Side-chain replacements in a minibinder against a DUF3775 domain-containing protein

The target, a DUF3775 domain-containing protein from Rhodobacterales (possibly a single domain of it): MLAISSDKIAEVIILARELDRAENELDGFVNQLTGEEQIALVAVFWIGRGSFDASELAEAQQTAAREATTPTASYLKGSPHLADHLESGMEALGLNPTDAEEDLL

The starting design, a 73-residue helical minibinder: SNSDKIYHKLLQLMIKVLRMIRDKDPNAEEFLEKLQSLFNKHKDKLSPEQQERFQFYLELAVEDFEEAKRENQ

Modelled complex:
């Protein structure tokens, strides 16, 4: 079970694509997450990176919890392709259903 | 909640437009303009925090588009 909502992952993706302009906002957003949400975020990133399969979500979260050696925001900001990997992780986990723009009124 | 459903859809459209900008999609500008109009139409249905965050995301997207436009000239 994933502790972080897909909306919060999406917000991190948006900030990560604009990291040179939004670093402080990314820091604040991630630091306000609960510890369980931060662990989940790292697991989604690792799945998107290909370090874990989507079926291994529980293992990825357990590993993230055990191996936390730096603050999550700092770790993620230093990781290459952060936004792309988060998007891929969401897709692999089925967290990003397709919406048509005409569904918004 | 209704505000959360609207915010969710706005976030999905934001991720789409940022992808379009990265991929140099010729429809990116039109999509971004429509997204801004949609936000303005519905923003009073969002929480104050959701409004503030999404307004910031729109500002980021506009700057991202303008930088991509300059790099392609």
């Amino acid at each position: 079970m994933l502790a972080i909502s897909s909306d919060k992952i999406a917000e991190v993706i948006i900030l990560a694509r604009e990291l040179d302009r939004a670093e402080n906002e990314l820091d604040g957003f991630v630091n306000q997450l609960t510890g369980e949400e931060q662990i989940a975020l790292v697991a989604v990133f690792w799945i998107g990176r290909g370090s874990f399969d989507a079926s291994e979500l529980a293992e990825a979260q357990q590993t993230a919890a055990r191996e936390a050696t730096t603050p999550t925001a700092s770790y993620l900001k230093g990781s290459p392709h952060l936004a792309d990997h988060l998007e891929s992780g969401m897709e692999a986990l089925g967290l990003n259903p397709t919406d048509a723009e005409e569904d918004l009124l | 909640s209704n505000s959360d459903k609207i915010y969710h859809k706005l976030l999905q459209l934001m991720i789409k437009v940022l992808r379009m900008i990265r991929d140099k999609d010729p429809n990116a500008e039109e999509f971004l303009e429509k997204l801004q109009s949609l936000f303005n139409k519905h923003k009073d249905k969002l929480s104050p925090e959701q409004q503030e965050r999404f307004q910031f995301y729109l500002e980021l997207a506009v700057e991202d588009f303008e930088e991509a436009k300059r790099e392609n000239q």

The site is mostly helical and rich in acidic residues. Target Ala10, Ile13, Ile14, Leu15 and Met90 offer nonpolar surface among charged neighbours such as Asp7, Glu11, Arg17, Glu18, Arg21, Asp84 and Glu87. The site continues through a loop containing target Pro97 to Leu104 and Leu105 at the chain's end.

Every structure and outcome here expresses a computational prediction of the interface, not a laboratory measurement. Each variant is made from, and compared with, the best design so far, called the incumbent. Replacements are always in the binder.

1. The replacement p.Leu11Met alters a helix 1 leucine lying against target Asp7 and Glu11. Placed in the incumbent, it leaves predicted binding about where it was, and the starting design stays. Methionine adds target Ala10, but the binder shifts, gaining contact with target Ser6 and losing some with Ile13 and Ile14. These changes may cancel.

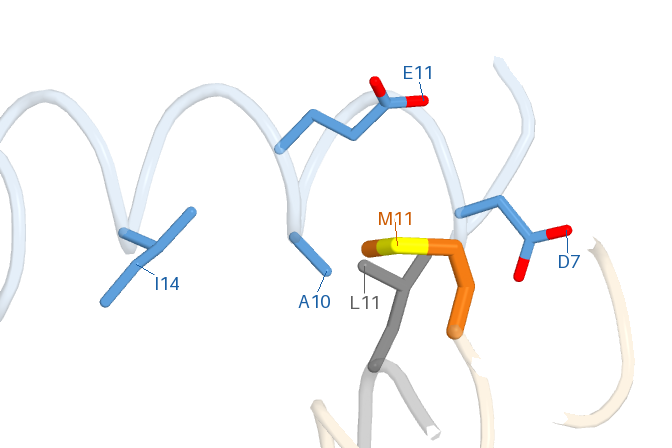
The site of p.Leu11Met, with the old side chain gray, the new one orange, and target Asp7, Ala10, Glu11 and Ile14 blue. Dashes in these pictures mark polar contacts in a single prediction; the text follows the consensus of the predictions, so the two can differ.

2. In p.Leu13Phe/p.Leu18Ile/p.Tyr57Leu, the first leucine originally touches target Glu101 and Leu104, and the second Ile14 and Arg17. The helix 3 tyrosine hydrogen-bonds to target Glu11 and covers Ile14 and Leu15. Following these replacements, the target is expected to be bound far worse than by the incumbent. Binder Leu57 cannot make the hydrogen bond and Phe13 loses target Leu104, while the isoleucine keeps its partners. Either loss could contribute.

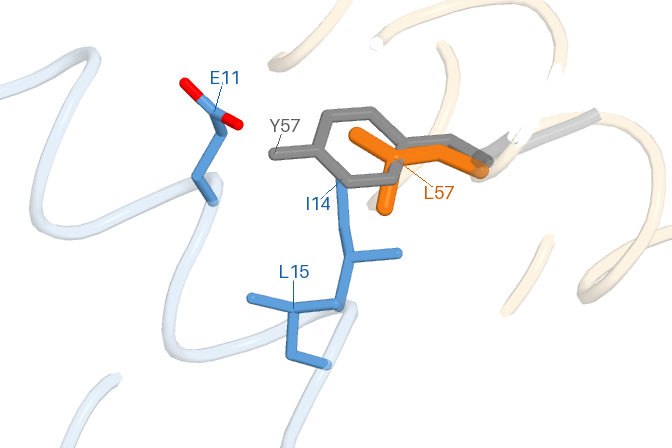
The site of p.Tyr57Leu, with target Glu11, Ile14 and Leu15.

3. The replacement p.Arg22Trp exchanges a helix 1 arginine that pairs with target Asp84 but lies near the like charge of Arg17. Engineered into the incumbent, it roughly preserves modelled binding and is not kept. Tryptophan finds no lasting partner. Relief of repulsion may offset the lost salt bridge.

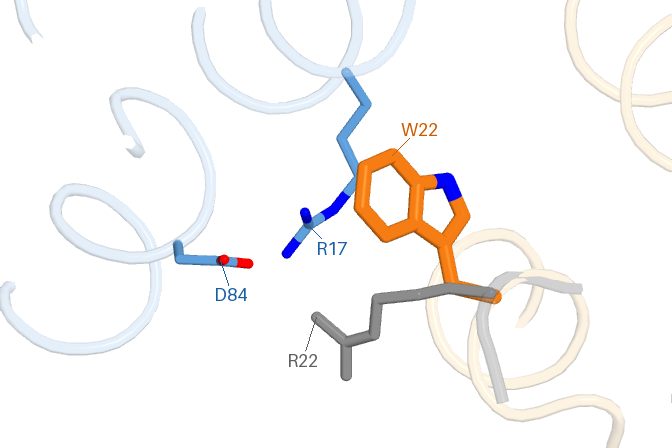
The site of p.Arg22Trp, with target Arg17 and Asp84.

4. The replacement p.His8Phe alters a helix 1 histidine that hydrogen-bonds to target Asp7. It shifts predicted binding favorably, and this variant becomes the incumbent. Phenylalanine rests against target Ser6, Asp7, Ala10 and Met90, while binder Leu11 now reaches target Ile14. Burying more nonpolar surface probably outweighs the lost hydrogen bond.

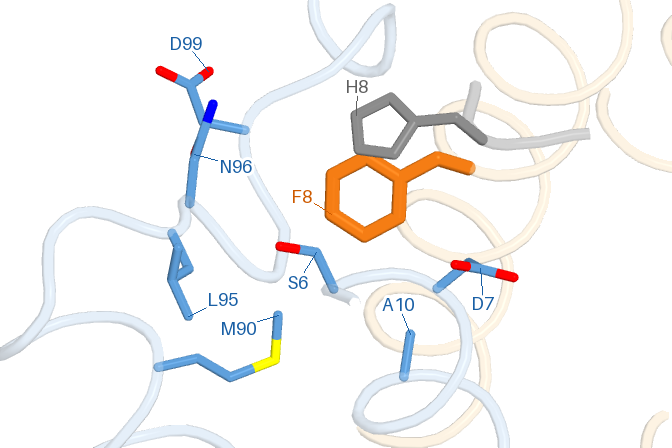
The site of p.His8Phe, with target residues including Ser6, Asp7, Ala10 and Met90.

5. Variant p.Phe8Asn/p.Leu18Ser/p.Arg53Lys changes that phenylalanine, the leucine on target Ile14 and Arg17, and a helix 3 arginine paired with target Glu11. The target is predicted to be bound worse than by the incumbent. Asparagine hydrogen-bonds to target Ser6 but leaves Ala10 and Met90, serine only grazes target Arg17, and lysine retains the salt bridge. Reduced nonpolar packing is a plausible cause.

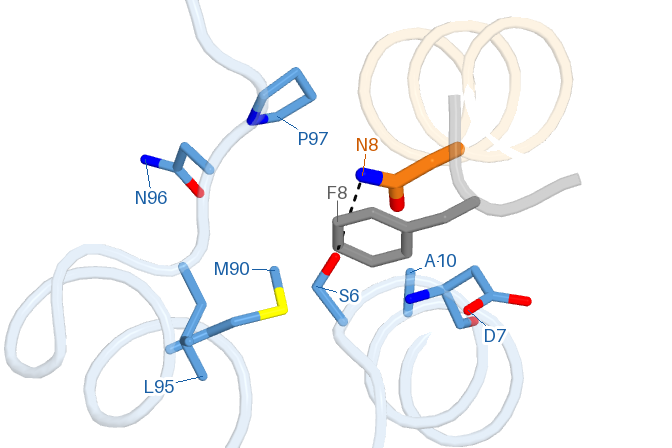
The site of p.Phe8Asn, with target residues including Ser6, Asp7, Ala10 and Met90.

6. The replacement p.Gln12Leu alters a helix 1 glutamine that hydrogen-bonds to the backbone of target Asn96 and touches Pro97, Thr98 and Ala100. It approximately preserves computed binding, so the incumbent stands. Leucine lies against target Asn96 and Pro97, suggesting that packing can substitute for the polar contact.

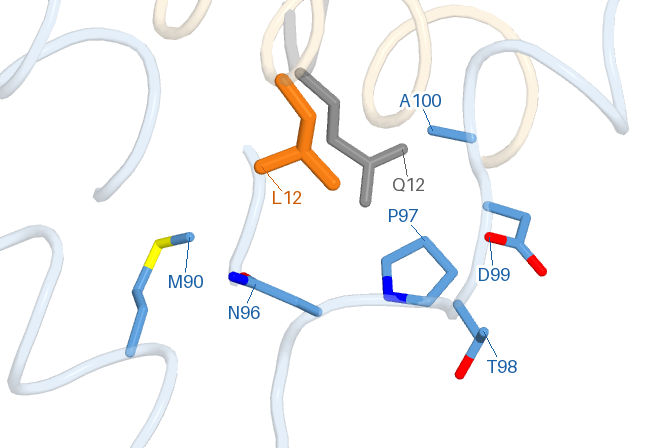
The site of p.Gln12Leu, with target residues including Asn96, Pro97, Thr98 and Ala100.

7. Variant p.Phe8Met/p.Leu11Phe/p.Glu67Met changes the ring beside target Met90, the leucine spanning target Asp7, Ala10, Glu11 and Ile14, and a helix 3 glutamate paired with target Arg21. It shifts predicted binding very unfavorably. Binder Met8 trades target Met90 for Pro97, the new phenylalanine loses target Asp7, and the salt bridge disappears. Binder Tyr7 also leaves target Glu11, perhaps crowded by the new ring, although no replacement can be singled out.

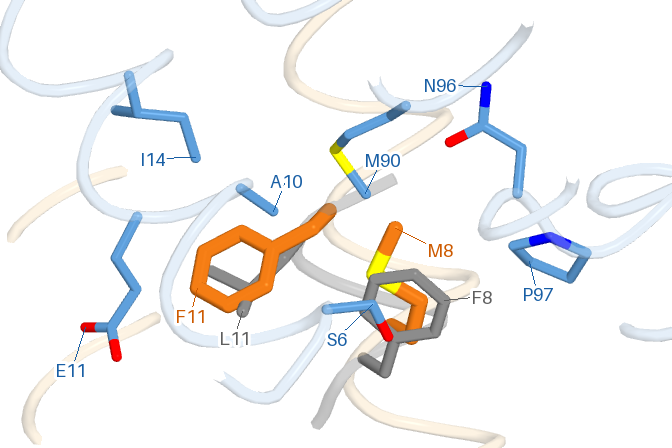
The sites of p.Phe8Met/p.Leu11Phe, with target residues including Ala10, Glu11, Ile14, Met90 and Pro97.

8. The replacement p.Leu13Asn alters a helix 1 leucine now touching target Ala100 and Glu101. Following it, the target is expected to be bound about as well as by the incumbent, which stays. Asparagine touches target Leu104 instead, so this position seems not to require a hydrophobic residue.

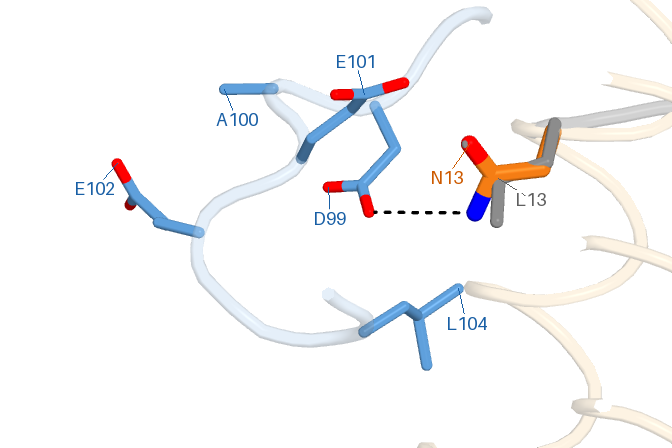
The site of p.Leu13Asn, with target residues including Ala100, Glu101 and Leu104.

9. The replacement p.Phe31Gln exchanges a helix 2 ring that lightly brushes target Glu102. It roughly preserves modelled binding and is not carried forward. Glutamine makes no persistent target contact, and the position probably contributes little to the interface.

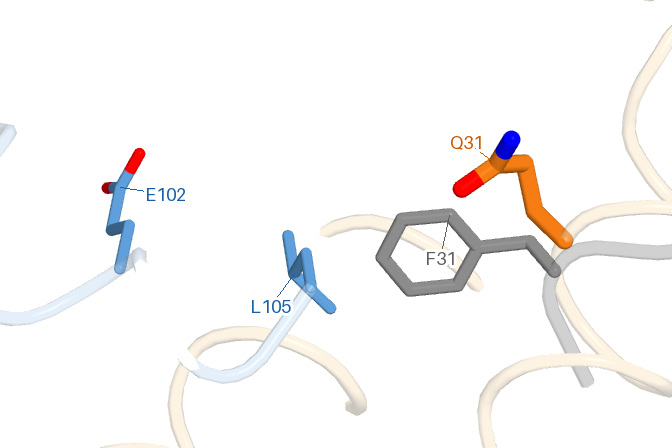
The site of p.Phe31Gln, with target Glu102 and Leu105.

10. The replacement p.Leu11Asp alters the leucine seated among target Asp7, Ala10, Glu11 and Ile14. Placed in the incumbent, it causes a large unfavorable shift in predicted binding. Aspartate retains packing only with target Ile14 and brings its negative charge close to target Glu11. Repulsion and lost hydrophobic contact probably act together.

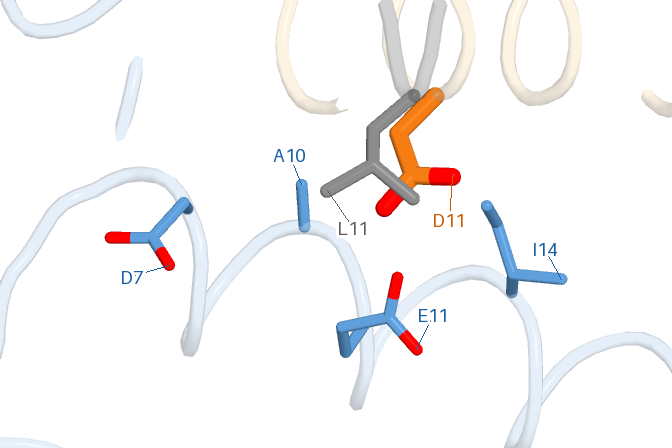
The site of p.Leu11Asp, with target Asp7, Ala10, Glu11 and Ile14.

11. Variant p.Phe8Gln/p.Leu18Ile/p.Tyr57Val changes the ring on target Ala10 and Met90, the leucine on target Ile14 and Arg17, and the tyrosine bonded to target Glu11. The target is predicted to be bound far worse than by the incumbent. Glutamine hydrogen-bonds to target Ser6 but gives up the nonpolar partners, valine reaches only target Ile14, and isoleucine keeps the leucine's contacts. Removal of the two aromatic side chains is the likeliest explanation.

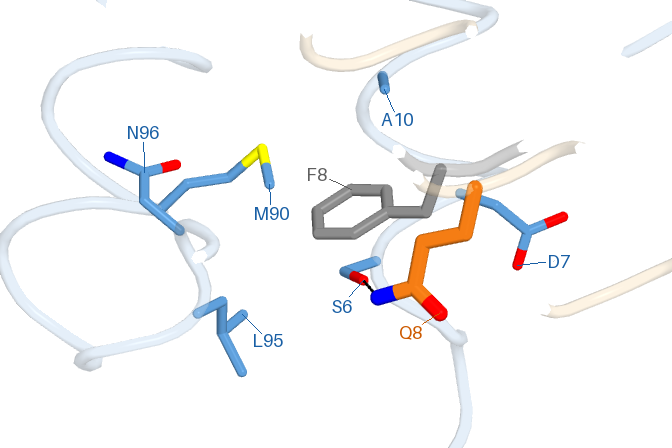
The site of p.Phe8Gln, with target residues including Ser6, Asp7, Ala10 and Met90.

12. The replacement p.Leu18Tyr changes only the helix 1 leucine on target Ile14 and Arg17. Engineered into the incumbent, it loosens computed binding. Tyrosine keeps target Ile14 but exchanges Arg17 for Glu18. A compact aliphatic side chain may fit this surface better than a long, polar-tipped ring.

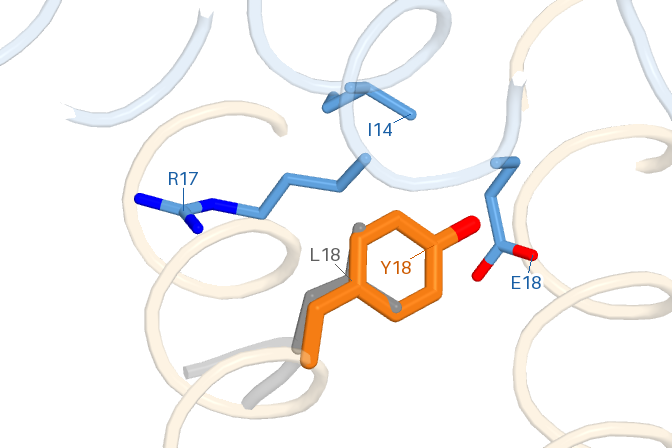
The site of p.Leu18Tyr, with target Ile14, Arg17 and Glu18.

13. Variant p.Leu11Trp/p.Asp64Lys/p.Glu67Tyr changes the leucine beside target Ala10 and Glu11, and two helix 3 acids paired with target Arg21. The aspartate also lies near target Glu18. Predicted binding shifts very unfavorably. Lysine forms a salt bridge with target Glu18, but both original pairings go, and tyrosine finds no stable partner. Neither the tryptophan nor binder Tyr7 touches target Glu11, so excess bulk at binder position 11 may contribute.

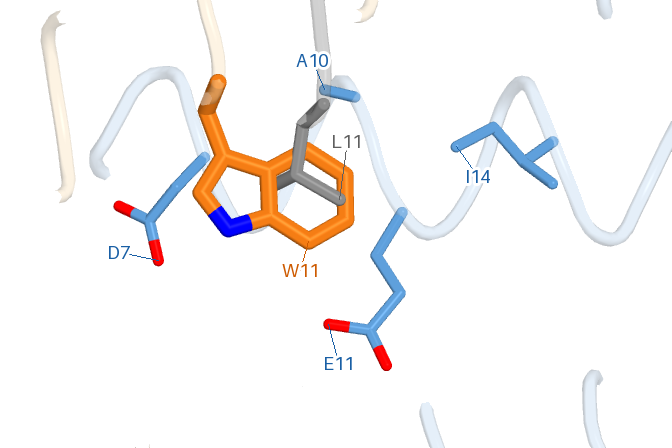
The site of p.Leu11Trp, with target Asp7, Ala10, Glu11 and Ile14.

14. Variant p.Leu11Arg/p.Ala61Met/p.Glu67Asp changes the same leucine, a helix 3 alanine grazing target Glu18, and the glutamate paired with target Arg21. Following these replacements, the target is expected to be bound far worse than by the incumbent. Arginine forms salt bridges with target Asp7 and Glu11 but loses Ala10, and binder Tyr7 again leaves target Glu11. The other two positions keep their contacts. The new ion pairs may not repay the cost of removing water from charged groups.

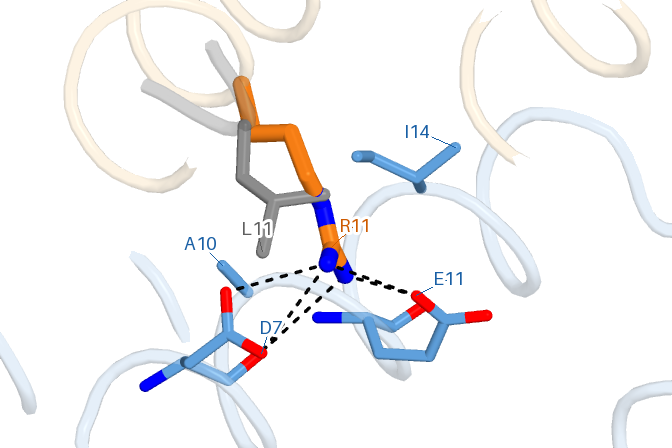
The site of p.Leu11Arg, with target Asp7, Ala10, Glu11 and Ile14.

15. The replacement p.Tyr7Ile alters the helix 1 tyrosine that leans on and hydrogen-bonds to target Glu11. It roughly preserves predicted binding, and the incumbent stays. Isoleucine touches target Asp7, while binder Phe8 gains target Leu95, Asn96 and Pro97. The hydrogen bond appears dispensable, so its loss alone is unlikely to explain the earlier declines.

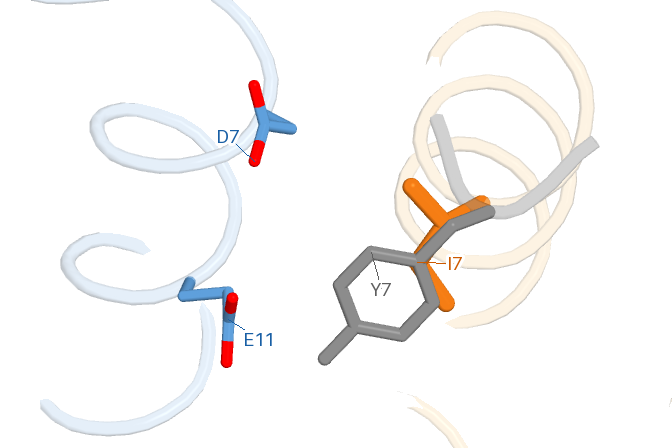
The site of p.Tyr7Ile, with target Asp7 and Glu11.

16. Variant p.Tyr7Phe/p.Gln12Met/p.Glu63Lys changes the tyrosine on target Glu11, the glutamine along target Asn96 and Pro97, and a helix 3 glutamate paired with target Arg21. It shifts modelled binding favorably and becomes the incumbent. Phenylalanine, methionine and lysine rest on target Glu11, Pro97 and Arg21, respectively, without the former hydrogen bonds or salt bridge. Binder Phe8, Leu10 and Ile15 also gain contacts. Broader packing may explain the gain, but the individual contributions are unresolved.

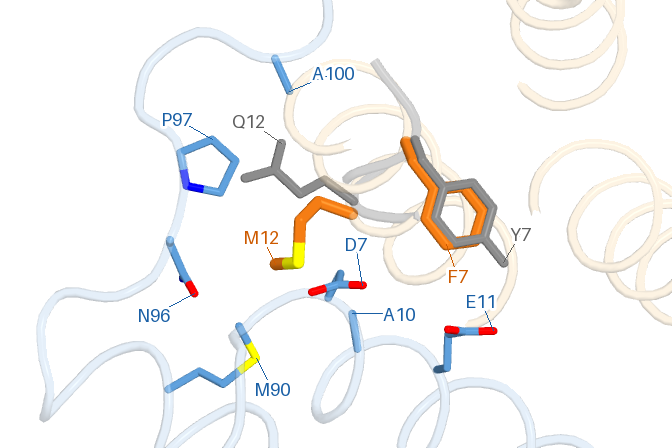
The sites of p.Tyr7Phe/p.Gln12Met, with target residues including Glu11, Met90, Asn96 and Pro97.

17. Variant p.Lys9Arg/p.Leu11Arg/p.Tyr57Met changes a helix 1 lysine paired with target Asp103, the leucine over target Ala10 and Ile14, and the tyrosine bonded to target Glu11. The target is predicted to be bound far worse than by the incumbent. Binder Arg9 moves to target Pro97, Glu102 and Leu105 without a salt bridge. Binder Arg11 again pairs with target Asp7 and Glu11, while binder Met57 and Phe7 both lose target Glu11. Disturbed packing around that glutamate is a plausible cause.

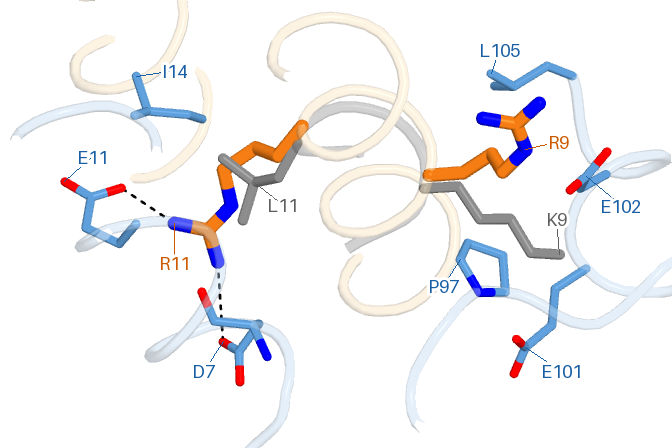
The sites of p.Lys9Arg/p.Leu11Arg, with target residues including Asp7, Glu11, Pro97, Glu102 and Leu105.

The best design overall is variant 16, which carries p.Tyr7Phe/p.His8Phe/p.Gln12Met/p.Glu63Lys relative to the start. It is predicted to bind far better than the starting design, and its interface is modelled with confidence.

Its sequence: SNSDKIFFKLLMLMIKVLRMIRDKDPNAEEFLEKLQSLFNKHKDKLSPEQQERFQFYLELAVKDFEEAKRENQ

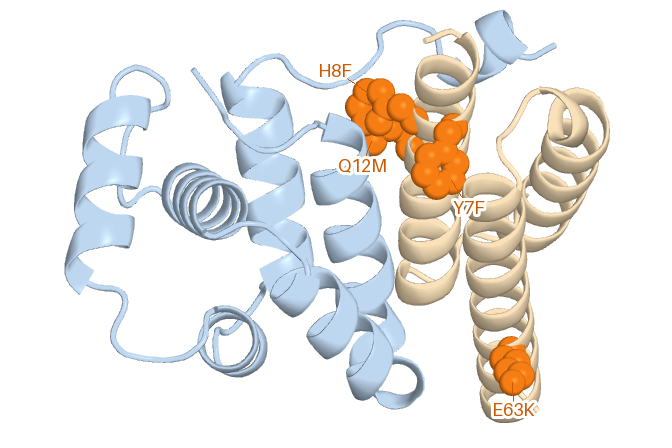
The final complex, with the target pale blue, the binder pale orange, and the side chains of p.Tyr7Phe/p.His8Phe/p.Gln12Met/p.Glu63Lys as orange spheres.

Despite the target's acidity, the predictions favor a hydrophobic face on binder helix 1. They favor phenylalanine at position 8, against target Ala10 and Met90, and leucines at positions 11 and 18, against target Ile14. Methionine is tolerated at position 11 in the starting design. On helix 3, binder Tyr57 combines packing with a hydrogen bond to target Glu11. Every variant lacking it fares far worse, although each carries other changes. Binder Phe7, Met12 and Lys63 are favored as a group, while positions 13, 22 and 31 each tolerate a quite different side chain.

The predictions argue most directly against aspartate at binder position 11 and tyrosine at 18. The combined variants also caution against aromatic residues or arginine at 11, polar amides at 8, and aliphatic substitutes at 57. At this site, they favor well-fitted nonpolar packing over hydrogen bonds or salt bridges gained at its expense.